Target, dihydroneopterin aldolase from Sphingomonadales: MVPDRLKVRQSRILLDSLDVMTDIGFHEFEVGNPQRLLVTVEIWLEDVAPPADDDHGSAWNYDFLRSEVVRIAQERRYNLQETLVHAIFDRVAASRGVKALRVRSVKPDIYPDAAGVGVEIASYSGRSPE

Starting antibody Fv: VH: DVQLQESGPSLVKPSQTLSLTCSVTGDSSTGGYWSWIRKFPGNRLEYMGYVFYNGDAAYNPSLKSRISITRDTSKNQYYLDLNSVTTEDTATYYCANGGMYYWGQGTLVTVSA VL: DIVLTQSPATLSVTPGNSVSLSCRASQSVEDHLHWYQQKSHESPRLLIKAKGTRASGIPSRFSGSGSGTDFTLSINSVETEDFGMYFCQQLLRRLKTFGGGTKLEIK

Folding the sequences together gives this model.
Amino acid sequence: MVPDRLKVRQSRILLDSLDVMTDIGFHEFEVGNPQRLLVTVEIWLEDVAPPADDDHGSAWNYDFLRSEVVRIAQERRYNLQETLVHAIFDRVAASRGVKALRVRSVKPDIYPDAAGVGVEIASYSGRSPE
Amino acid sequence: DVQLQESGPSLVKPSQTLSLTCSVTGDSSTGGYWSWIRKFPGNRLEYMGYVFYNGDAAYNPSLKSRISITRDTSKNQYYLDLNSVTTEDTATYYCANGGMYYWGQGTLVTVSA
Amino acid sequence: DIVLTQSPATLSVTPGNSVSLSCRASQSVEDHLHWYQQKSHESPRLLIKAKGTRASGIPSRFSGSGSGTDFTLSINSVETEDFGMYFCQQLLRRLKTFGGGTKLEIK
Repeated sequence: MVPDRLKVRQSRILLDSLDVMTDIGFHEFEVGNPQRLLVTVEIWLEDVAPPADDDHGSAWNYDFLRSEVVRIAQERRYNLQETLVHAIFDRVAASRGVKALRVRSVKPDIYPDAAGVGVEIASYSGRSPE
Repeated sequence: DVQLQESGPSLVKPSQTLSLTCSVTGDSSTGGYWSWIRKFPGNRLEYMGYVFYNGDAAYNPSLKSRISITRDTSKNQYYLDLNSVTTEDTATYYCANGGMYYWGQGTLVTVSA
Repeated sequence: DIVLTQSPATLSVTPGNSVSLSCRASQSVEDHLHWYQQKSHESPRLLIKAKGTRASGIPSRFSGSGSGTDFTLSINSVETEDFGMYFCQQLLRRLKTFGGGTKLEIK
């Protein structure tokens, strides 16, 4: 019997810093010159219970998540990271079982003196959705 | 600045493969798309396709079974192969960078028996 | 995929008059549209970049407007060197497409 202080209260899916070459930015040097973009998606699940069985049909489709992020990032060019991040957010938000969602993108190579510059949006306030 | 120049034969016989080279000089990005475009005698432009810096390519659906666009990054060269040509492939062929800010001079290719 | 329709196909104008050329997209391209000029025996020359911004070295008599699906290239006080072909081109998708062109000719 798990003590109440150790009961699982959150369950999330993490796609962490997916490296995607994206045609993004409105400066002449950026148009038609895709750059690395690091995309993170965090999905908090409504259902925090463990899977009923050890079967792939019971689990969230991580391959689908990765494929949709890549498709959205690469099907067109974007002027702003905000536009891309909101497009990913809206696509994932349409999925079932999503309690909360955070999407981030970072240009890691744009400034030699910074680790990156990026945009992040979340469906919740603060550090975590509770 | 980036300079692009097309080279290859000016005359190709029907059913043969048209092969062109785009040579790029100047300070260019290695992360871009490189495109082939052609202009028909009636002044219509057709985007043929591109090759991405990692070797991935995509083609105009009207050409998909006949076209190949490839690259040699060590030479900074991009190649167009168009198979099974007909007289309707007679056109001026251009290469361009991904933003299409810089175009080559163009090379006229005539397909004739 | 994204079809660009230019109208009119031919536009006859007396030098000194102003003209407008239309480009309509089958679906929104937002502001990702270029305009090119091509004179006989020359490569296309970029006139108007995305957001309707003139490319470097383009005279102020050329201007671009519109967004989404409807775009206009305006030439105020047409000069004799302006006659030739004009093309719109979308850069939203990796596979680019061109409009069919408008021929600007002397009346």

The site is mostly loop. On one side, heavy chain (HC) aromatics meet target Met21, Glu28, Val31, Gly32 and Pro34. On the other, the light chain (LC) meets target Gln74, Arg76, Arg77 and Asn79. Antibody residues carry HC or LC, and numbering is sequential along each chain. All structures are computed, and every change in binding is a model's judgment of the interface, not a measurement.

The first mutant changes LC arginine 94 to leucine, which is predicted to hurt binding. In CDR-L3, the arginine rests against target Gln74 and hydrogen bonds to its backbone. A leucine side chain cannot make that bond, which may matter here, but the mutant has no reliable pose to inspect.

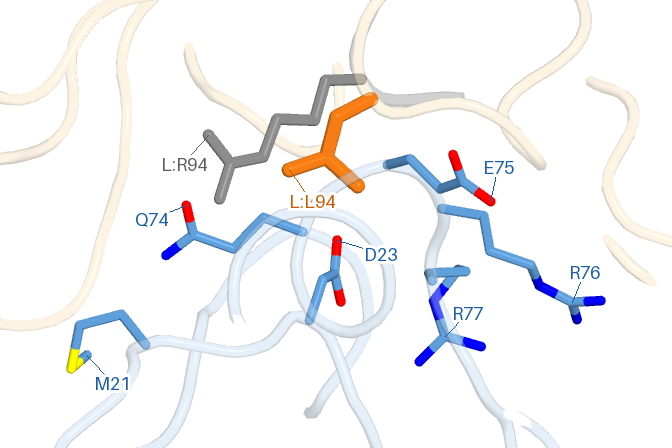
LC arginine 94 to leucine near target Gln74 and Arg76, with the old side chain gray, the new orange and the target blue. Throughout, dashed lines are the polar contacts of just the one model drawn; only those that persist from model to model count as bonds in the text.

Next come HC tyrosine 101 to methionine, LC leucine 91 to tryptophan, LC leucine 92 to asparagine and LC arginine 94 to phenylalanine. In silico, affinity falls far below the running best, still the starting design. The original residues touch both sides of the site, including target Glu28, Val31, Gln74 and Arg76. The mutant cannot be placed with confidence, and no single substitution can be blamed.

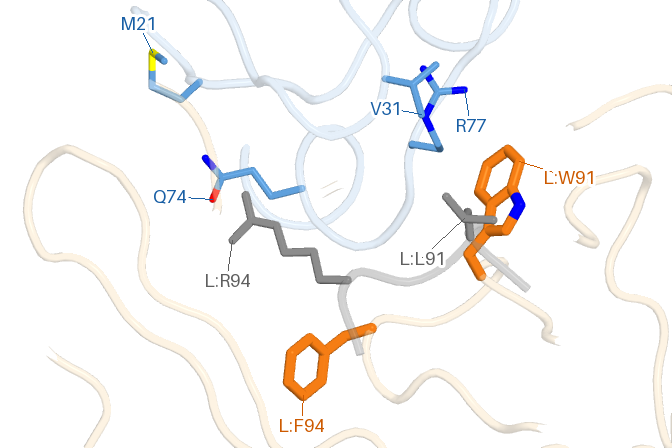
LC arginine 94 to phenylalanine and leucine 91 to tryptophan, overlaid on the earlier pose near target Val31, Gln74 and Arg77.

In this model, LC histidine 32 to aspartate appears to leave the antibody far worse at binding. The CDR-L1 histidine lies against target Arg77 and hydrogen bonds to it. Aspartate would seem a natural partner for arginine, but no dependable pose emerges, so contacts do not explain the size of the loss.

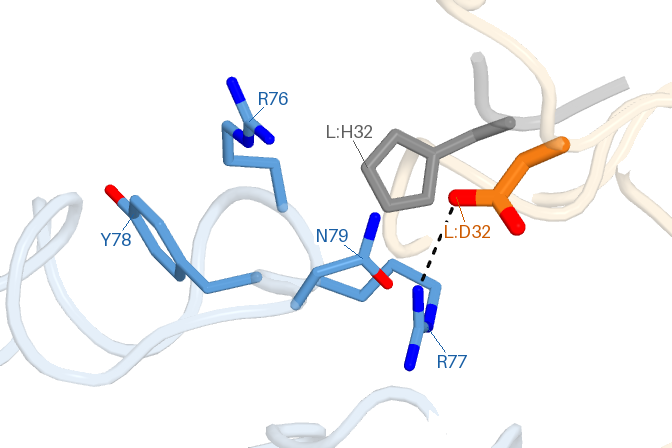
LC histidine 32 to aspartate near target Arg76, Arg77 and Asn79.

Binding is evaluated for HC glycine 31 to aspartate, HC glycine 32 to asparagine, LC leucine 92 to isoleucine and LC arginine 93 to leucine, which together hurt it badly in the prediction. The glycines graze the target loop around Asn33, while LC Leu92 shares a backbone hydrogen bond with target Arg77. Added side chains or branching might distort these antibody loops, though the pose is too uncertain to tell.

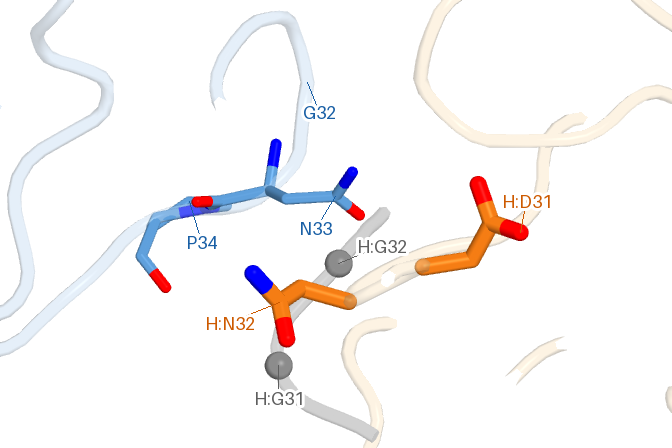
HC glycine 31 to aspartate and glycine 32 to asparagine, overlaid on the earlier pose near target Gly32, Asn33 and Pro34.

The next mutant combines LC histidine 32 to aspartate, LC threonine 53 to serine, LC leucine 92 to tyrosine and LC arginine 94 to leucine. Its computed affinity improves, and it becomes the running best. LC Asp32 forms a salt bridge with target Arg77, and LC Ser53 hydrogen bonds to target Glu28, where threonine had no steady contact. LC Tyr92 keeps the backbone bond to target Arg77 and adds a hydrogen bond to its packing against target Arg76. LC Leu94 gives up the bond to target Gln74 but lies against both Gln74 and Arg76.

Elsewhere, LC Lys49 pairs with target Glu28, LC Lys51 reaches target Phe26, and HC Phe52 reaches target Gln74. HC Tyr33 loses its backbone bond to target Gly32, and HC Tyr101 loses its packing. Notice that two of these substitutions failed alone: their effect evidently depends on their companions.

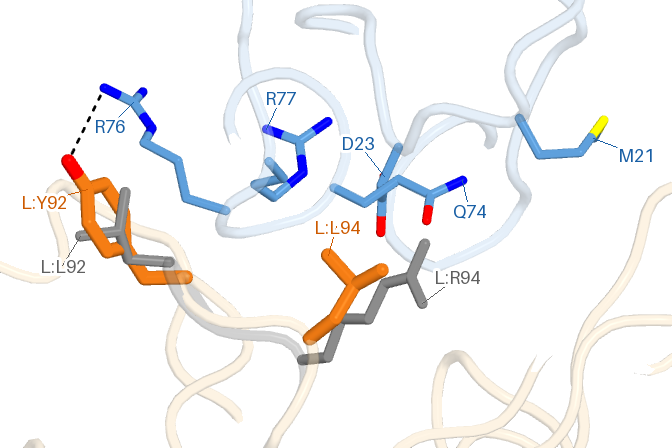
LC arginine 94 to leucine and leucine 92 to tyrosine near target Gln74, Arg76 and Arg77.

Together, HC glycine 31 to proline, HC tyrosine 33 to tryptophan, LC leucine 91 to isoleucine and LC leucine 94 to valine leave the modelled antibody worse at binding. The tryptophan keeps target Pro34 but loses Gly32, and LC Lys51 trades target Phe26 for Val31. The valine retains leucine's partners, and the other two positions remain marginal. No single cause stands out.

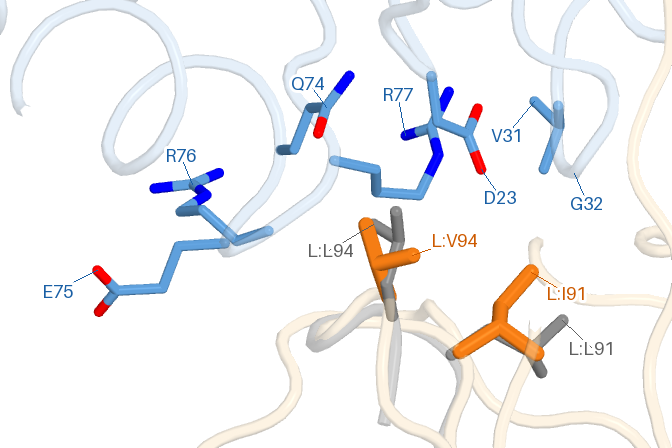
LC leucine 94 to valine and leucine 91 to isoleucine near target Val31, Gln74 and Arg76.

Binding is next evaluated for LC leucine 91 to isoleucine, tyrosine 92 to leucine, arginine 93 to lysine and leucine 94 to arginine, a set predicted to hurt it. LC position 92 loses its hydrogen bond to target Arg76, and LC Arg94 contacts target Glu75 in place of Gln74 and Arg76. A looser hold on that arginine is a plausible cause, although packing against target Phe26 and Gly32 also disappears.

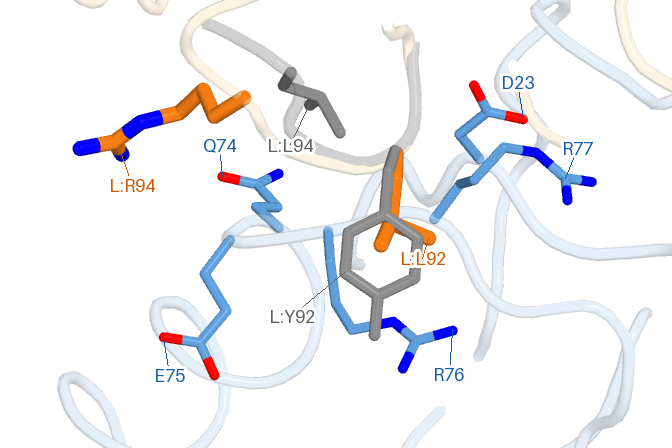
LC leucine 94 to arginine and tyrosine 92 to leucine near target Gln74, Glu75 and Arg76.

In silico, HC tyrosine 33 to methionine improves affinity over the running best, and it is carried forward. This CDR-H1 position keeps target Pro34 and releases Gly32. LC Lys51 gains target Val31, while HC Tyr53 loses target Met21. Flexible methionine may fit the proline ring more comfortably, but the contacts alone show no obvious gain.

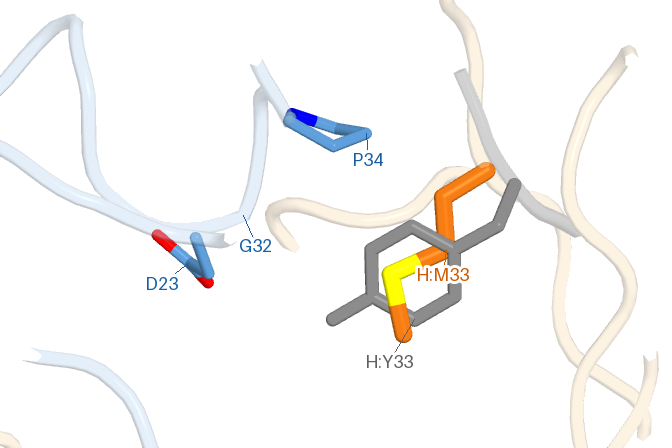
HC tyrosine 33 to methionine near target Gly32 and Pro34.

In this model, HC tyrosine 101 to aspartate appears to make a better binder, and it too is kept. By now the CDR-H3 tyrosine only brushes target Glu28, and the aspartate makes no lasting contact. Direct interactions do not explain the gain, which may be indirect.

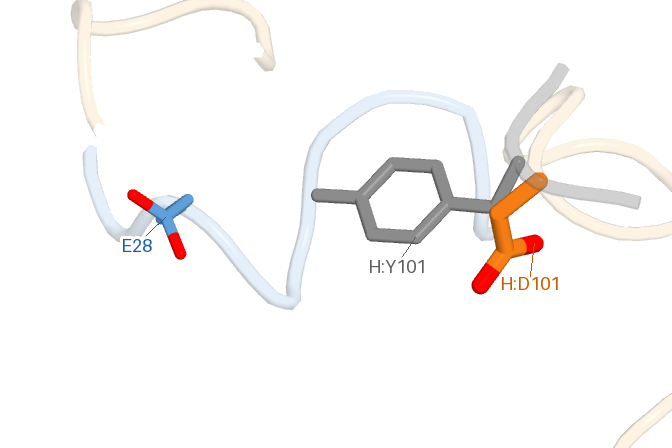
HC tyrosine 101 to aspartate, shown with target Glu28.

Changing HC phenylalanine 52 to serine hurts predicted binding. The CDR-H2 ring spans target Met21 on a strand, Pro34 in a loop and Gln74 on a helix. Serine keeps only the methionine contact, probably because it is too small to bridge the three.

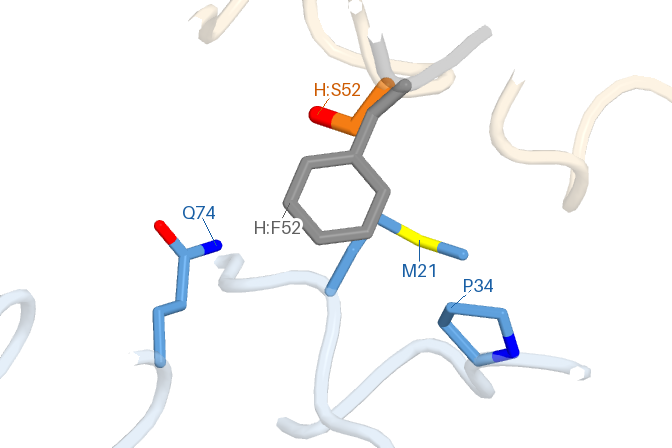
HC phenylalanine 52 to serine near target Met21, Pro34 and Gln74.

With HC methionine 33 to threonine, computed affinity declines relative to the running best. Both residues touch target Pro34, so the partner is unchanged. Since methionine also outperforms tyrosine, a long, flexible, nonpolar side chain may suit this spot better than a short branched one or a rigid ring.

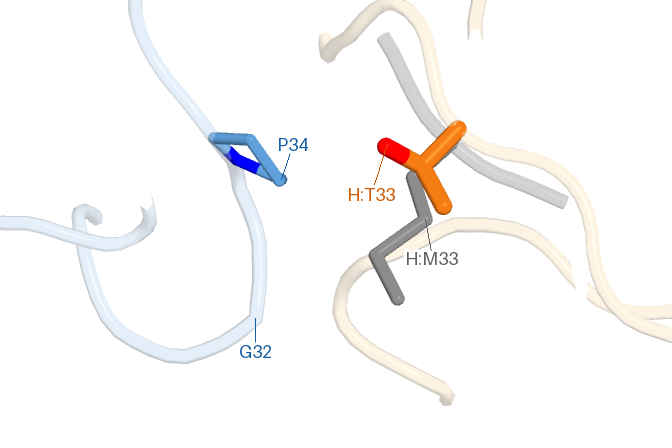
HC methionine 33 to threonine near target Gly32 and Pro34.

Another mutant combines HC methionine 33 to tyrosine, LC lysine 51 to phenylalanine, LC serine 53 to tyrosine and LC tyrosine 92 to alanine. In this model, it binds far worse. The new CDR-L2 aromatics still touch target Glu28, but hydrogen bonds to target Glu28 and Asn79 vanish. LC Ala92 keeps only its backbone bond to target Arg77. Target Arg76 loses both the tyrosine and its salt bridge with LC Glu30, and now has the positive LC Arg93 close by. These losses probably add up.

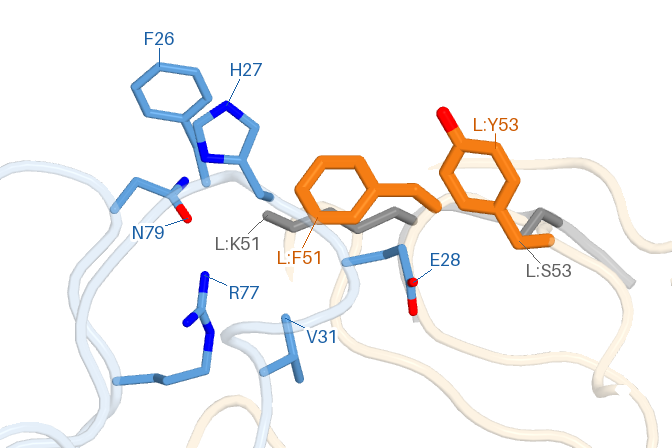
LC lysine 51 to phenylalanine and serine 53 to tyrosine near target Phe26, Glu28 and Asn79.

Evaluated alone, LC lysine 51 to leucine hurts predicted binding. Lysine lies along target Phe26 and Glu28 and hydrogen bonds to Asn79, whereas leucine touches target Glu28 and Val31. LC Ala50 and Leu91 also lose target Val31, and LC Leu94 loses target Asp23. Lysine's reach and polar tip seem to outweigh any repulsion from nearby target Arg77.

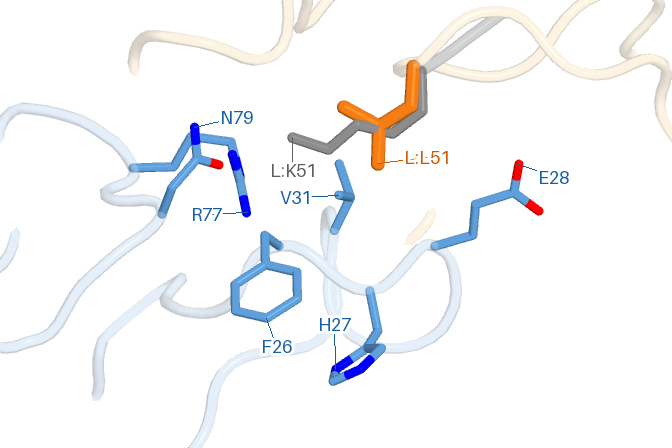
LC lysine 51 to leucine near target Phe26, Glu28, Val31 and Asn79.

With HC phenylalanine 52 to isoleucine, LC glutamate 30 to glycine, LC aspartate 32 to glutamate and LC arginine 93 to lysine, affinity drops steeply in silico. Isoleucine keeps target Met21 but loses Pro34 and Gln74, and glycine removes the salt bridge to target Arg76. LC Glu32 still pairs with target Arg77 and LC Lys93 stays peripheral, so the first two substitutions are likelier causes, though neither is isolated.

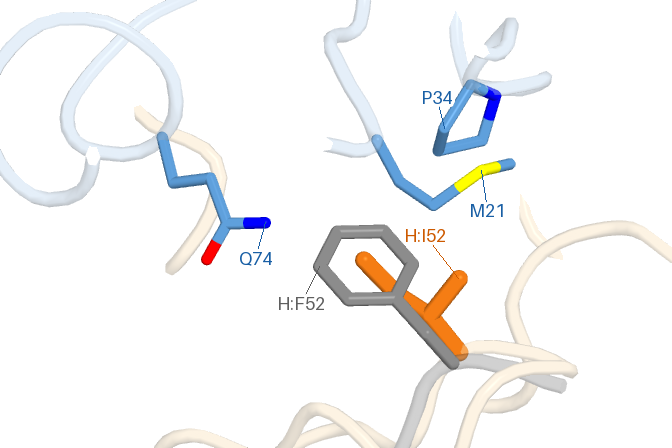
HC phenylalanine 52 to isoleucine near target Met21, Pro34 and Gln74.

The best design overall carries HC Met33 and Asp101 with LC Asp32, Ser53, Tyr92 and Leu94. It is predicted to bind far better than the start, with a confidently modelled interface.

Final sequence: VH: DVQLQESGPSLVKPSQTLSLTCSVTGDSSTGGMWSWIRKFPGNRLEYMGYVFYNGDAAYNPSLKSRISITRDTSKNQYYLDLNSVTTEDTATYYCANGGMDYWGQGTLVTVSA VL: DIVLTQSPATLSVTPGNSVSLSCRASQSVEDDLHWYQQKSHESPRLLIKAKGSRASGIPSRFSGSGSGTDFTLSINSVETEDFGMYFCQQLYRLLKTFGGGTKLEIK

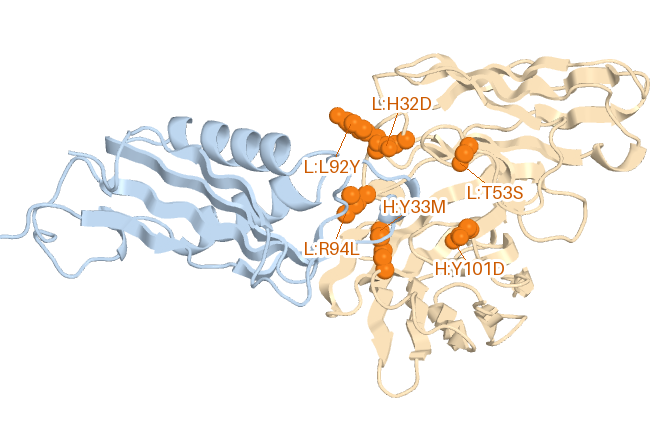
The final complex, with the target pale blue, the antibody pale orange and side chains that differ from the start as orange spheres.

For this target, the predictions favor a binder that engages both arginines: acids at LC 30 and 32 for target Arg76 and Arg77, supported by tyrosine at LC 92 and leucine at LC 94. They favor lysine at LC 49 and serine at LC 53 for target Glu28, and a long, polar-tipped lysine at LC 51 for target Phe26 and Asn79. Around target Pro34, they prefer flexible methionine at HC 33 and a broad aromatic at HC 52, while HC 101 does better as aspartate than as tyrosine.

They disfavor small side chains at HC 33 and 52, a purely hydrophobic residue at LC 51, and stripping target Arg76 of its partners. LC Asp32 and Leu94 are best introduced together with LC Ser53 and Tyr92, since each alone weakens predicted binding.